The target is glutamyl-tRNA amidotransferase from unclassified candidate division Zixibacteria, possibly a single domain of it.

Target sequence: MTLKDRISEDLKGAIKSGDKPRLSVVRLLKSEIINKEIQKGGELEEDEIFALLSSMIKKRKEALEQFRSADRQDLVDRETKELEILCGYQPAQLTEAELQQLIDETIGEIGADDISVLGKVMKTVMPKVRGRAEGALVRDMVAKCLKSA

Starting minibinder: SDDDEEEDLAYFYFLITYLRVILARKLSREQLKKFLEKFKDLFEEMDLFPNSEKFKGLKEEFEKLLKEAEERINQ

Structure prediction before any mutation:
């Protein structure tokens, strides 16, 4: 089952079950895919959908922080729930062990041996993560490795 | 329910606009066949929405556009 097939089936399921938060999020995701396909003049590839999804998640996380800063708990609660649903369409997340292995490999490739090159390590590792781990977690793990070296 | 109806209405208009834009483009027969499968799935989705009976005119318009797509494929 492709990602687009899953999104379509989940939309139908949300309609039938009356799952309104899921319906709202999945309908929006499908609408954004359709908009991009119109702009492209053809179907999106799965990697393109993951990129769109990452952008949507980033924007919602930014909005969530604004709602928290404005002390709008009602909007925080709603956005958090919808964000969780949206994140469920992301590619499979790296386990801590898989992420640590990727970080160790990258550090070895660079020859990194202290914290001063954290930014260089991050620039190399984040494209390899490809949305399968949070940037803050990766940064914390890389920093820990560099301090231990 | 009134907020739900507005969202359904906006989604139906978006689907109709999408279909019109696709049909206005000069697509190959093969490209149009792929979009026809998508258009049929979208029509089924419209029937599943809780307030779909209120939007009968929109569904009829979508169905007409589907028939136009089928006619172009058979040319």
């Amino acid at each position: 089952m492709t990602l687009k097939d899953r999104i379509s089936e989940d939309l139908k399921g949300a309609i039938k079950s009356g799952d309104k938060p899921r319906l709202s999020v999945v309908r929006l995701l499908k609408s954004e895919i359709i908009n991009k396909e119109i702009q492209k003049g053809g179907e999106l590839e799965e990697d393109e959908i993951f990129a769109l999804l990452s952008s949507m998640i980033k924007k919602r996380k930014e909005a969530l922080e604004q709602f928290r800063s404005a002390d709008r708990q009602d909007l925080v609660d709603r956005e958090t729930k919808e964000l969780e649903i949206l994140c469920g369409y992301q590619p499979a997340q790296l386990t801590e062990a898989e992420l640590q292995q990727l970080i160790d490999e990258t550090i070895g490739e660079i020859g990194a041996d202290d914290i001063s090159v954290l930014g260089k390590v991050m620039k190399t590792v984040m494209p390899k993560v490809r949305g399968r781990a949070e940037g803050a977690l990766v940064r914390d793990m890389v920093a820990k490795c560099l301090k231990s070296a | 329910s009134d907020d739900d109806e507005e969202e359904d209405l906006a989604y139906f208009y978006f689907l109709i606009t999408y279909l019109r834009v696709i049909l206005a483009r000069k697509l190959s027969r093969e490209q149009l066949k792929k979009f026809l499968e998508k258009f049929k799935d979208l029509f089924e989705e419209m029937d599943l929405f809780p307030n779909s009976e209120k939007f009968k005119g929109l569904k009829e318009e979508f169905e007409k556009l589907l028939k136009e797509a089928e006619e172009r494929i058979n040319q």

Nothing here is measured in a lab: the structures and the effect of every change are computed predictions.

In the binder's second helix, L48 packs against target K12, I15 and K16. What is the predicted verdict on L48->S: tighter, looser, or the same binding?

Prediction: Looser than the starting design, which remains the current lead. The mutant cannot be placed reliably on the target. Serine is probably too small and polar to cover I15 and the lysines' carbon chains.

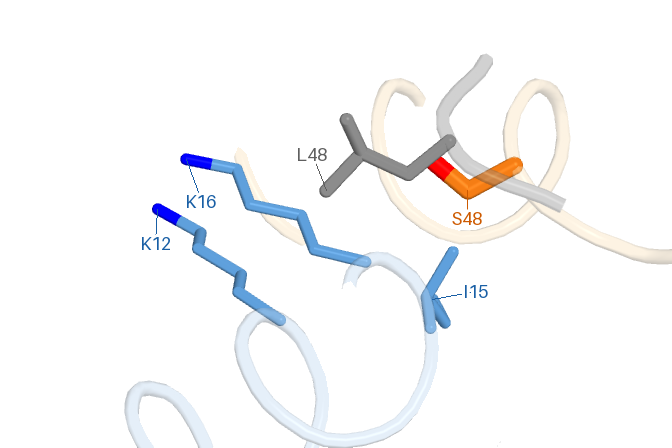
Binder L48->S beside target K12, I15 and K16, with the old side chain gray, the new one orange and target residues blue. In every panel, a dashed line is a polar contact in that particular model; the text follows the consensus of the predictions, so the two can differ.

Binder L15, in the first helix, only grazes target I34. Does L15->N reduce predicted affinity?

Prediction: Yes, it does, and the change is dropped. No dependable complex emerges. So light a contact hardly explains this, though leucine may support the binder's own fold.

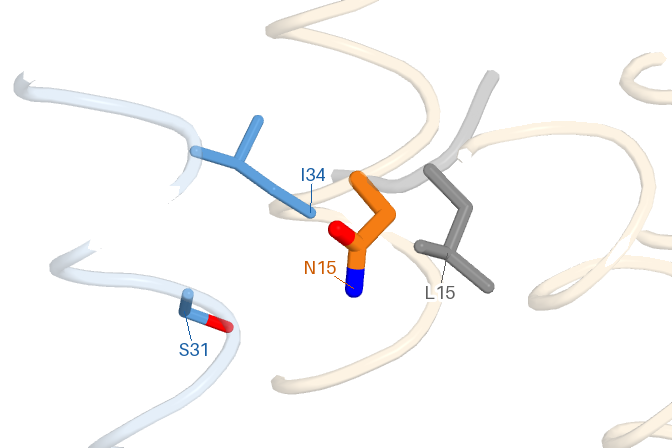
Binder L15->N near target S31 and I34.

On the first helix, binder E7 forms a salt bridge with target R27, and binder Y11 packs against that arginine. Is predicted binding preserved, improved, or reduced following E7->V and Y11->F?

Prediction: Reduced, so both are discarded. The binder's placement becomes uncertain. Losing a charge and a hydroxyl near R27 could matter, but neither change can be singled out.

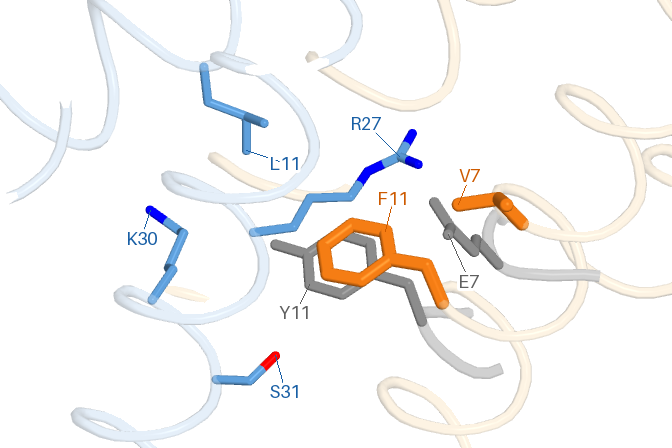
Binder E7->V and Y11->F with target L11, R27, K30 and S31.

Binder Y18, further along that helix, rests on target I34 and I38. Is Y18->Q tolerated without loss of predicted affinity?

Prediction: Yes, and affinity even improves greatly, making this mutant the current lead. Q18 packs on the same isoleucines, while binder E45 and L48 stop packing on target K12 and K16, respectively. The contacts do not explain the gain; perhaps slimmer glutamine fits more easily than a ring.

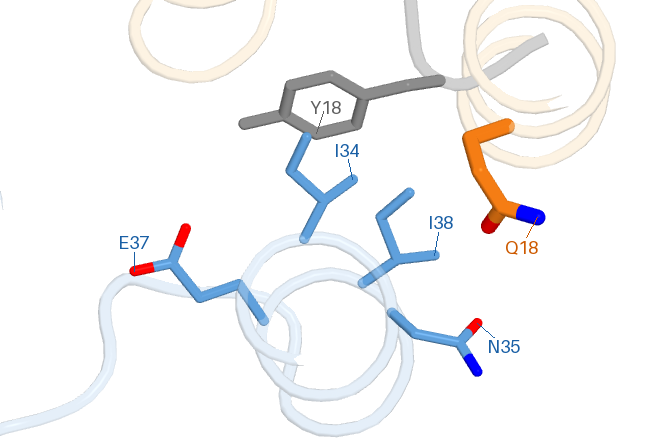
Binder Y18->Q with target I34, N35, E37 and I38.

Binder E7 still pairs with target R27. Does E7->A make modelled binding tighter, looser, or the same?

Prediction: About the same, and the current lead stays. A7 scarcely reaches R27, and binder K38 now packs on target E43. The bridge seems dispensable, perhaps because binder D8 also pairs with R27.

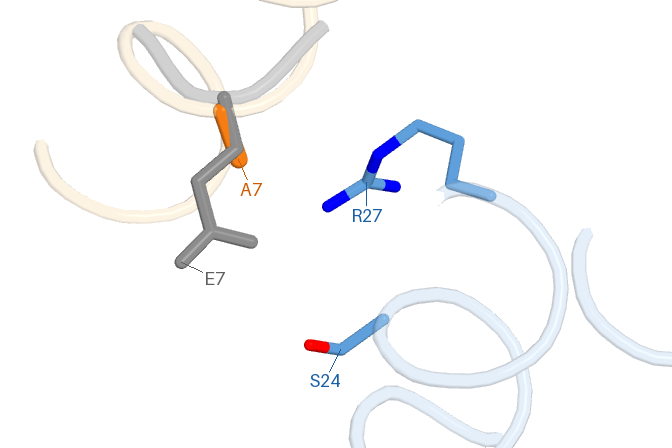
Binder E7->A near target S24 and R27.

Binder D4, in the first helix, packs and pairs with target K20; binder E45, in the second, pairs with target K30. Do D4->A and E45->K reduce predicted affinity?

Prediction: Yes, sharply, and neither is kept. No reliable binding arrangement is found. Both remove acids facing lysines, and K45 probably adds repulsion, but their shares of the loss are unknown.

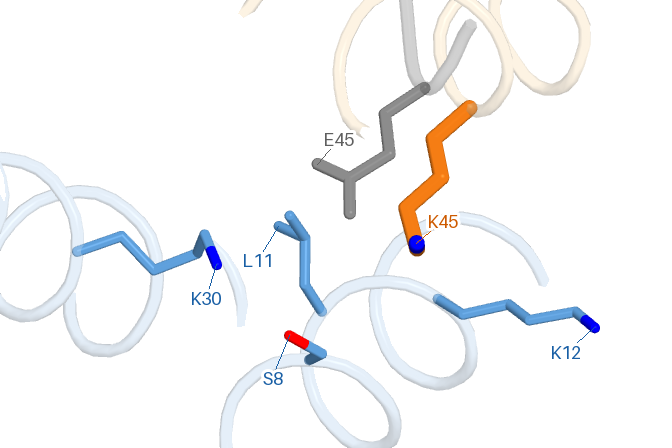
Binder E45->K with target S8, L11, K12 and K30.

Binder L42, in the second helix, brushes target K30 and I34. Is expected binding preserved, improved, or reduced following L42->R?

Prediction: Greatly reduced, so leucine stays. The mutant finds no convincing position on the target. A long, positive side chain probably crowds and repels K30.

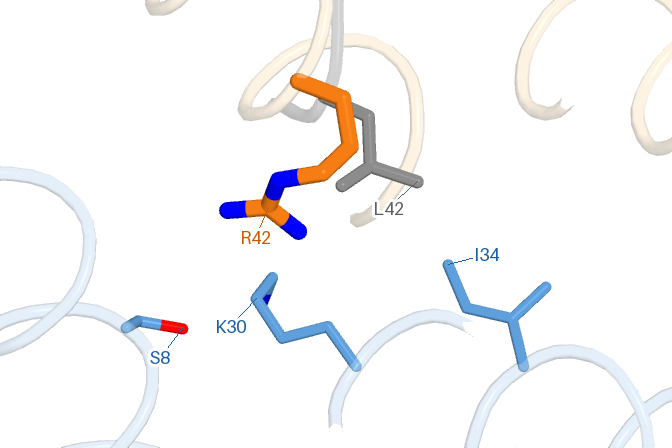
Binder L42->R near target S8, K30 and I34.

In the binder's loops, R25 hydrogen-bonds to the backbone of target I38, and F49 packs on target I15. Are R25->K and F49->G tolerated without loss of predicted affinity?

Prediction: No, much affinity is lost, and both are rejected. K25 packs on I38 without the hydrogen bond, and G49 hardly meets I15. Binder E7 loses its bridge to target R27, while binder K38 gains packing on target E43. Either the missing backbone bond or the missing ring could be responsible.

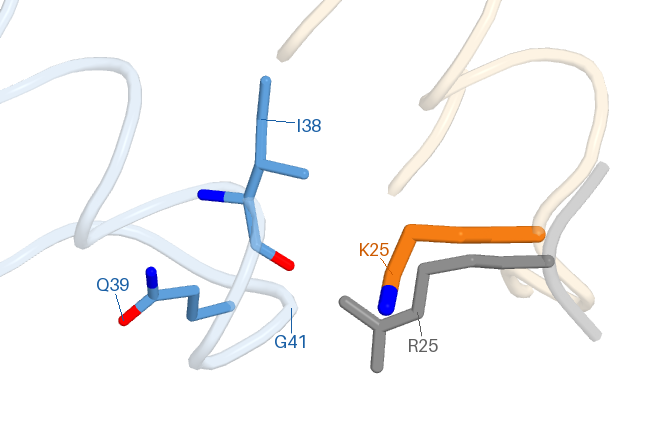
Binder R25->K with target I38, Q39 and G41.

Binder D8, in the first helix, pairs with target R27, and binder L48 covers target K12 and I15. What is the predicted verdict on D8->E with L48->H: tighter, looser, or the same?

Prediction: Much looser, and the current lead stands. The complex cannot be modelled with confidence. As with serine, a more polar residue at 48 may suit I15 poorly, although the longer acid at 8 could contribute.

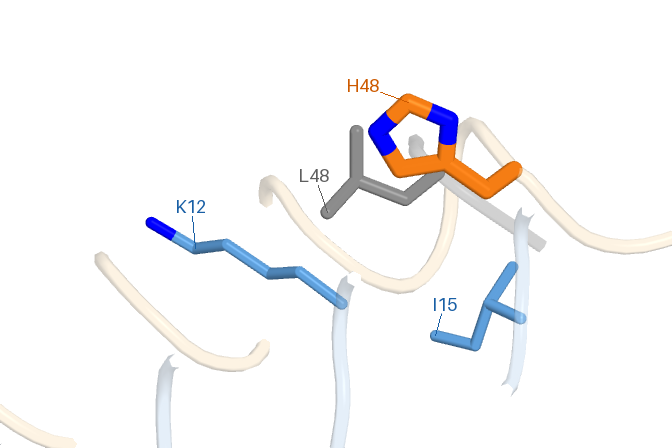
Binder L48->H beside target K12 and I15.

Binder P50, in the loop after the second helix, lightly touches target I15. Does P50->S reduce predicted affinity?

Prediction: Yes, by a lot, so proline is retained. S50 makes no lasting contact with the target. Proline's rigidity may hold neighbouring binder L48 and F49 in place.

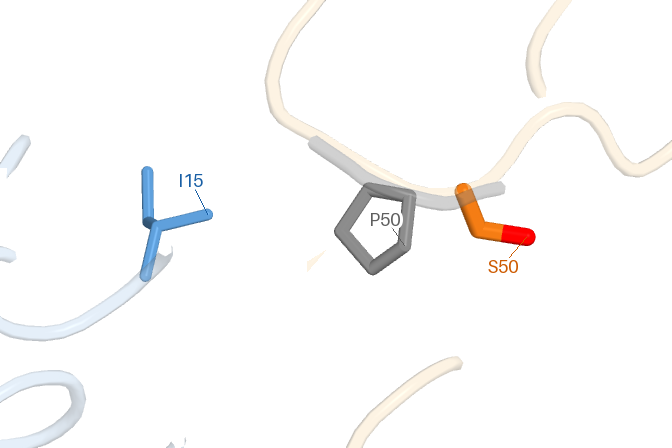
Binder P50->S near target I15.

Binder K38, in the second helix, pairs with target E37 but lies near the like-charged target K4, while binder F49 rests on target I15. Is modelled binding preserved, improved, or reduced following K38->I and F49->Y?

Prediction: Improved, and both enter the current lead. Binder I38 just skims target K4 and E37. Y49 keeps the I15 packing and hydrogen-bonds to target R27. Binder L48 regains target K16, while binder E7 loses its R27 bridge. Relief from repulsion, the new hydrogen bond, or both may account for the gain.

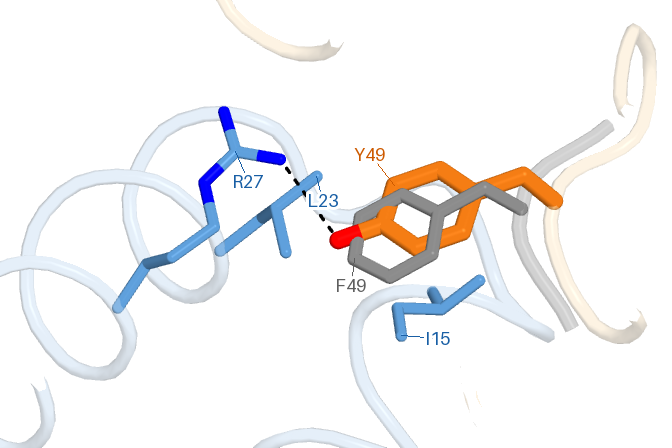
Binder F49->Y with target I15, L23 and R27.

Binder D8 still forms its salt bridge with target R27. Is D8->N tolerated without loss of predicted affinity?

Prediction: Yes, with affinity about unchanged, and the current lead keeps D8. N8 hydrogen-bonds to R27, and binder E45 gains packing on target L11. A neutral polar partner apparently suffices here.

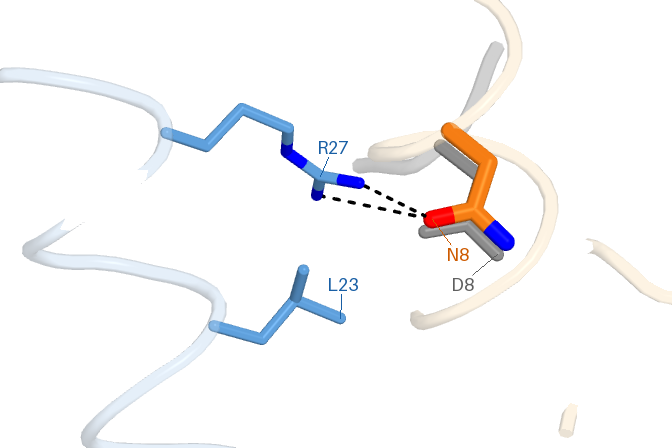
Binder D8->N near target L23 and R27.

Binder F14, in the first helix, packs on target S31, I34 and N35; binder F35, in the second, packs on target E37, I38 and G41. Do F14->Y and F35->D make predicted binding tighter, looser, or the same?

Prediction: Looser, so both phenylalanines stay. Y14 trades its packing for a hydrogen bond to N35, and D35 only grazes target I38. Binder Q18 and R25 lose their grip, though binder I38, F39 and L42 gain packing on the target's isoleucines. Lost aromatic packing or an acid near target E37 may be the cause; the changes cannot be separated.

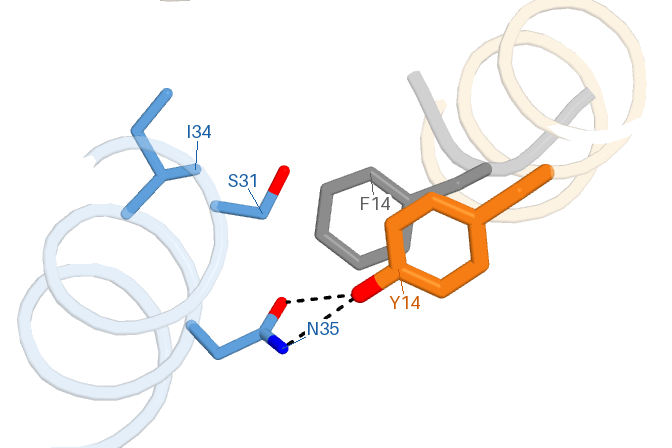
Binder F14->Y with target S31, I34 and N35.

Binder V21, in the first helix, makes only glancing contact with target I38. Does V21->L reduce predicted affinity?

Prediction: No, it leaves it about as is, and valine stays. L21 has no consistent target contact, suggesting that this position contributes little.

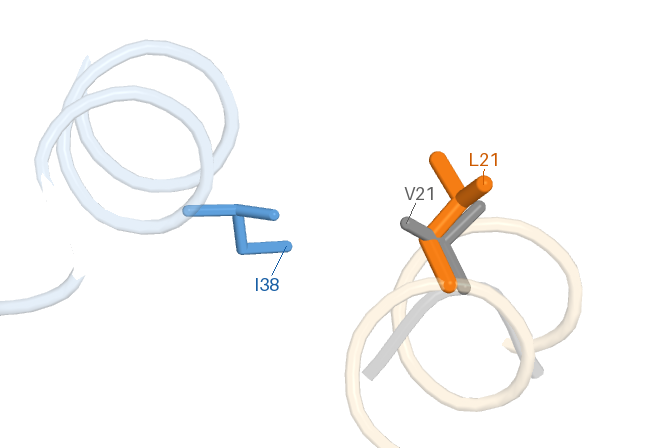
Binder V21->L near target I38.

In the second helix, binder K34 has no regular target partner, and binder L42 now packs on target K30. Is predicted binding preserved, improved, or reduced following K34->F and L42->S?

Prediction: Improved, and this mutant becomes the current lead. F34 packs on target E37, G42 and E43, and S42 hydrogen-bonds to K30. Binder E7 regains its bridge to target R27, binder I38 packs on target I34, and binder D41 hydrogen-bonds to target S8. The ring plausibly extends the interface, and serine may suit K30 as arginine does not, but neither earns the credit alone.

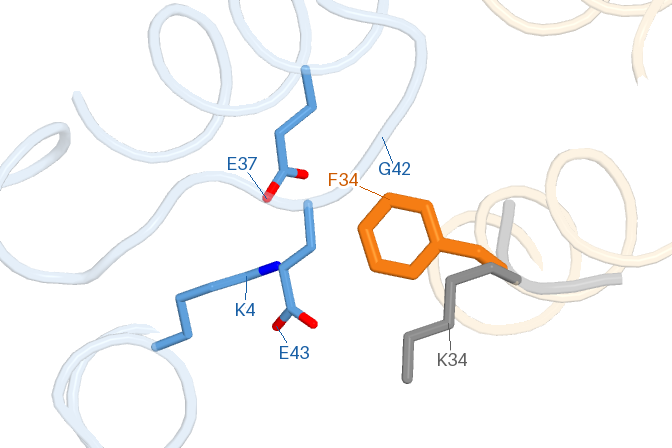
Binder K34->F with target K4, E37, G42 and E43.

Binder K40, also in the second helix, makes no sustained contact with the target. Is K40->R tolerated without loss of predicted affinity?

Prediction: Yes, with affinity essentially unchanged, and lysine stays. R40 also fails to engage the target, which probably explains the indifference.

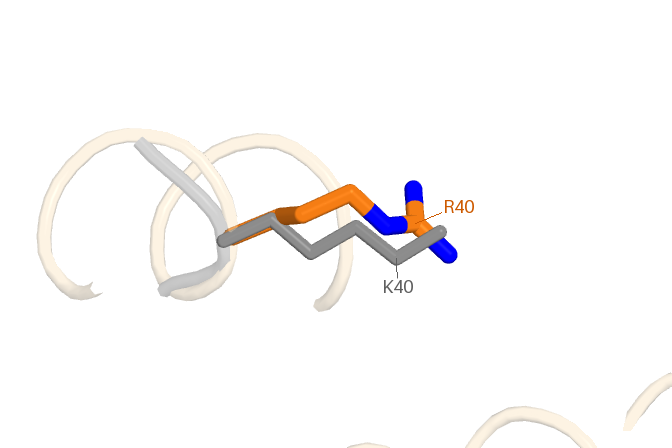
Binder K40->R, with no target residue close enough to draw.

The best design overall carries Y18->Q, K34->F, K38->I, L42->S and F49->Y. Its interface is modelled confidently, and it is predicted to bind far better than the start.

Final sequence: SDDDEEEDLAYFYFLITQLRVILARKLSREQLKFFLEIFKDSFEEMDLYPNSEKFKGLKEEFEKLLKEAEERINQ

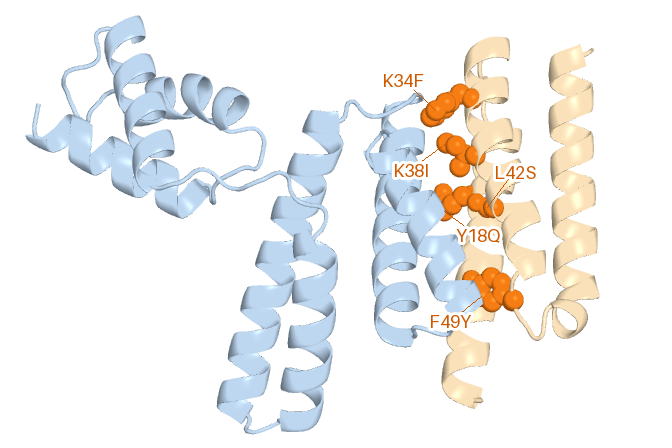
The final complex, with the target pale blue, the binder pale orange and side chains that differ from the start as orange spheres.

What does this target want from a binder? The predictions favor nonpolar cover for target I15, supplied by binder L48 and Y49, with P50 beside them. Along the target's S31 to E43 stretch, they favor phenylalanines at binder 14, 34 and 35, glutamine over tyrosine at 18, isoleucine at 38, and R25 bonding to the backbone. Facing target K12, K20, R27 and K30, they favor acidic or polar partners: binder D4, D41, S42, E45 and the Y49 hydroxyl, with Y11 packed on R27. Many of these preferences rest on paired changes or contacts alone.

Binder positions 7, 8, 21 and 40 each tolerate a substitution. The predictions argue against positive charge near target K30, polar replacements for binder L15 or L48, and giving up P50 or the rings at 35 and 49.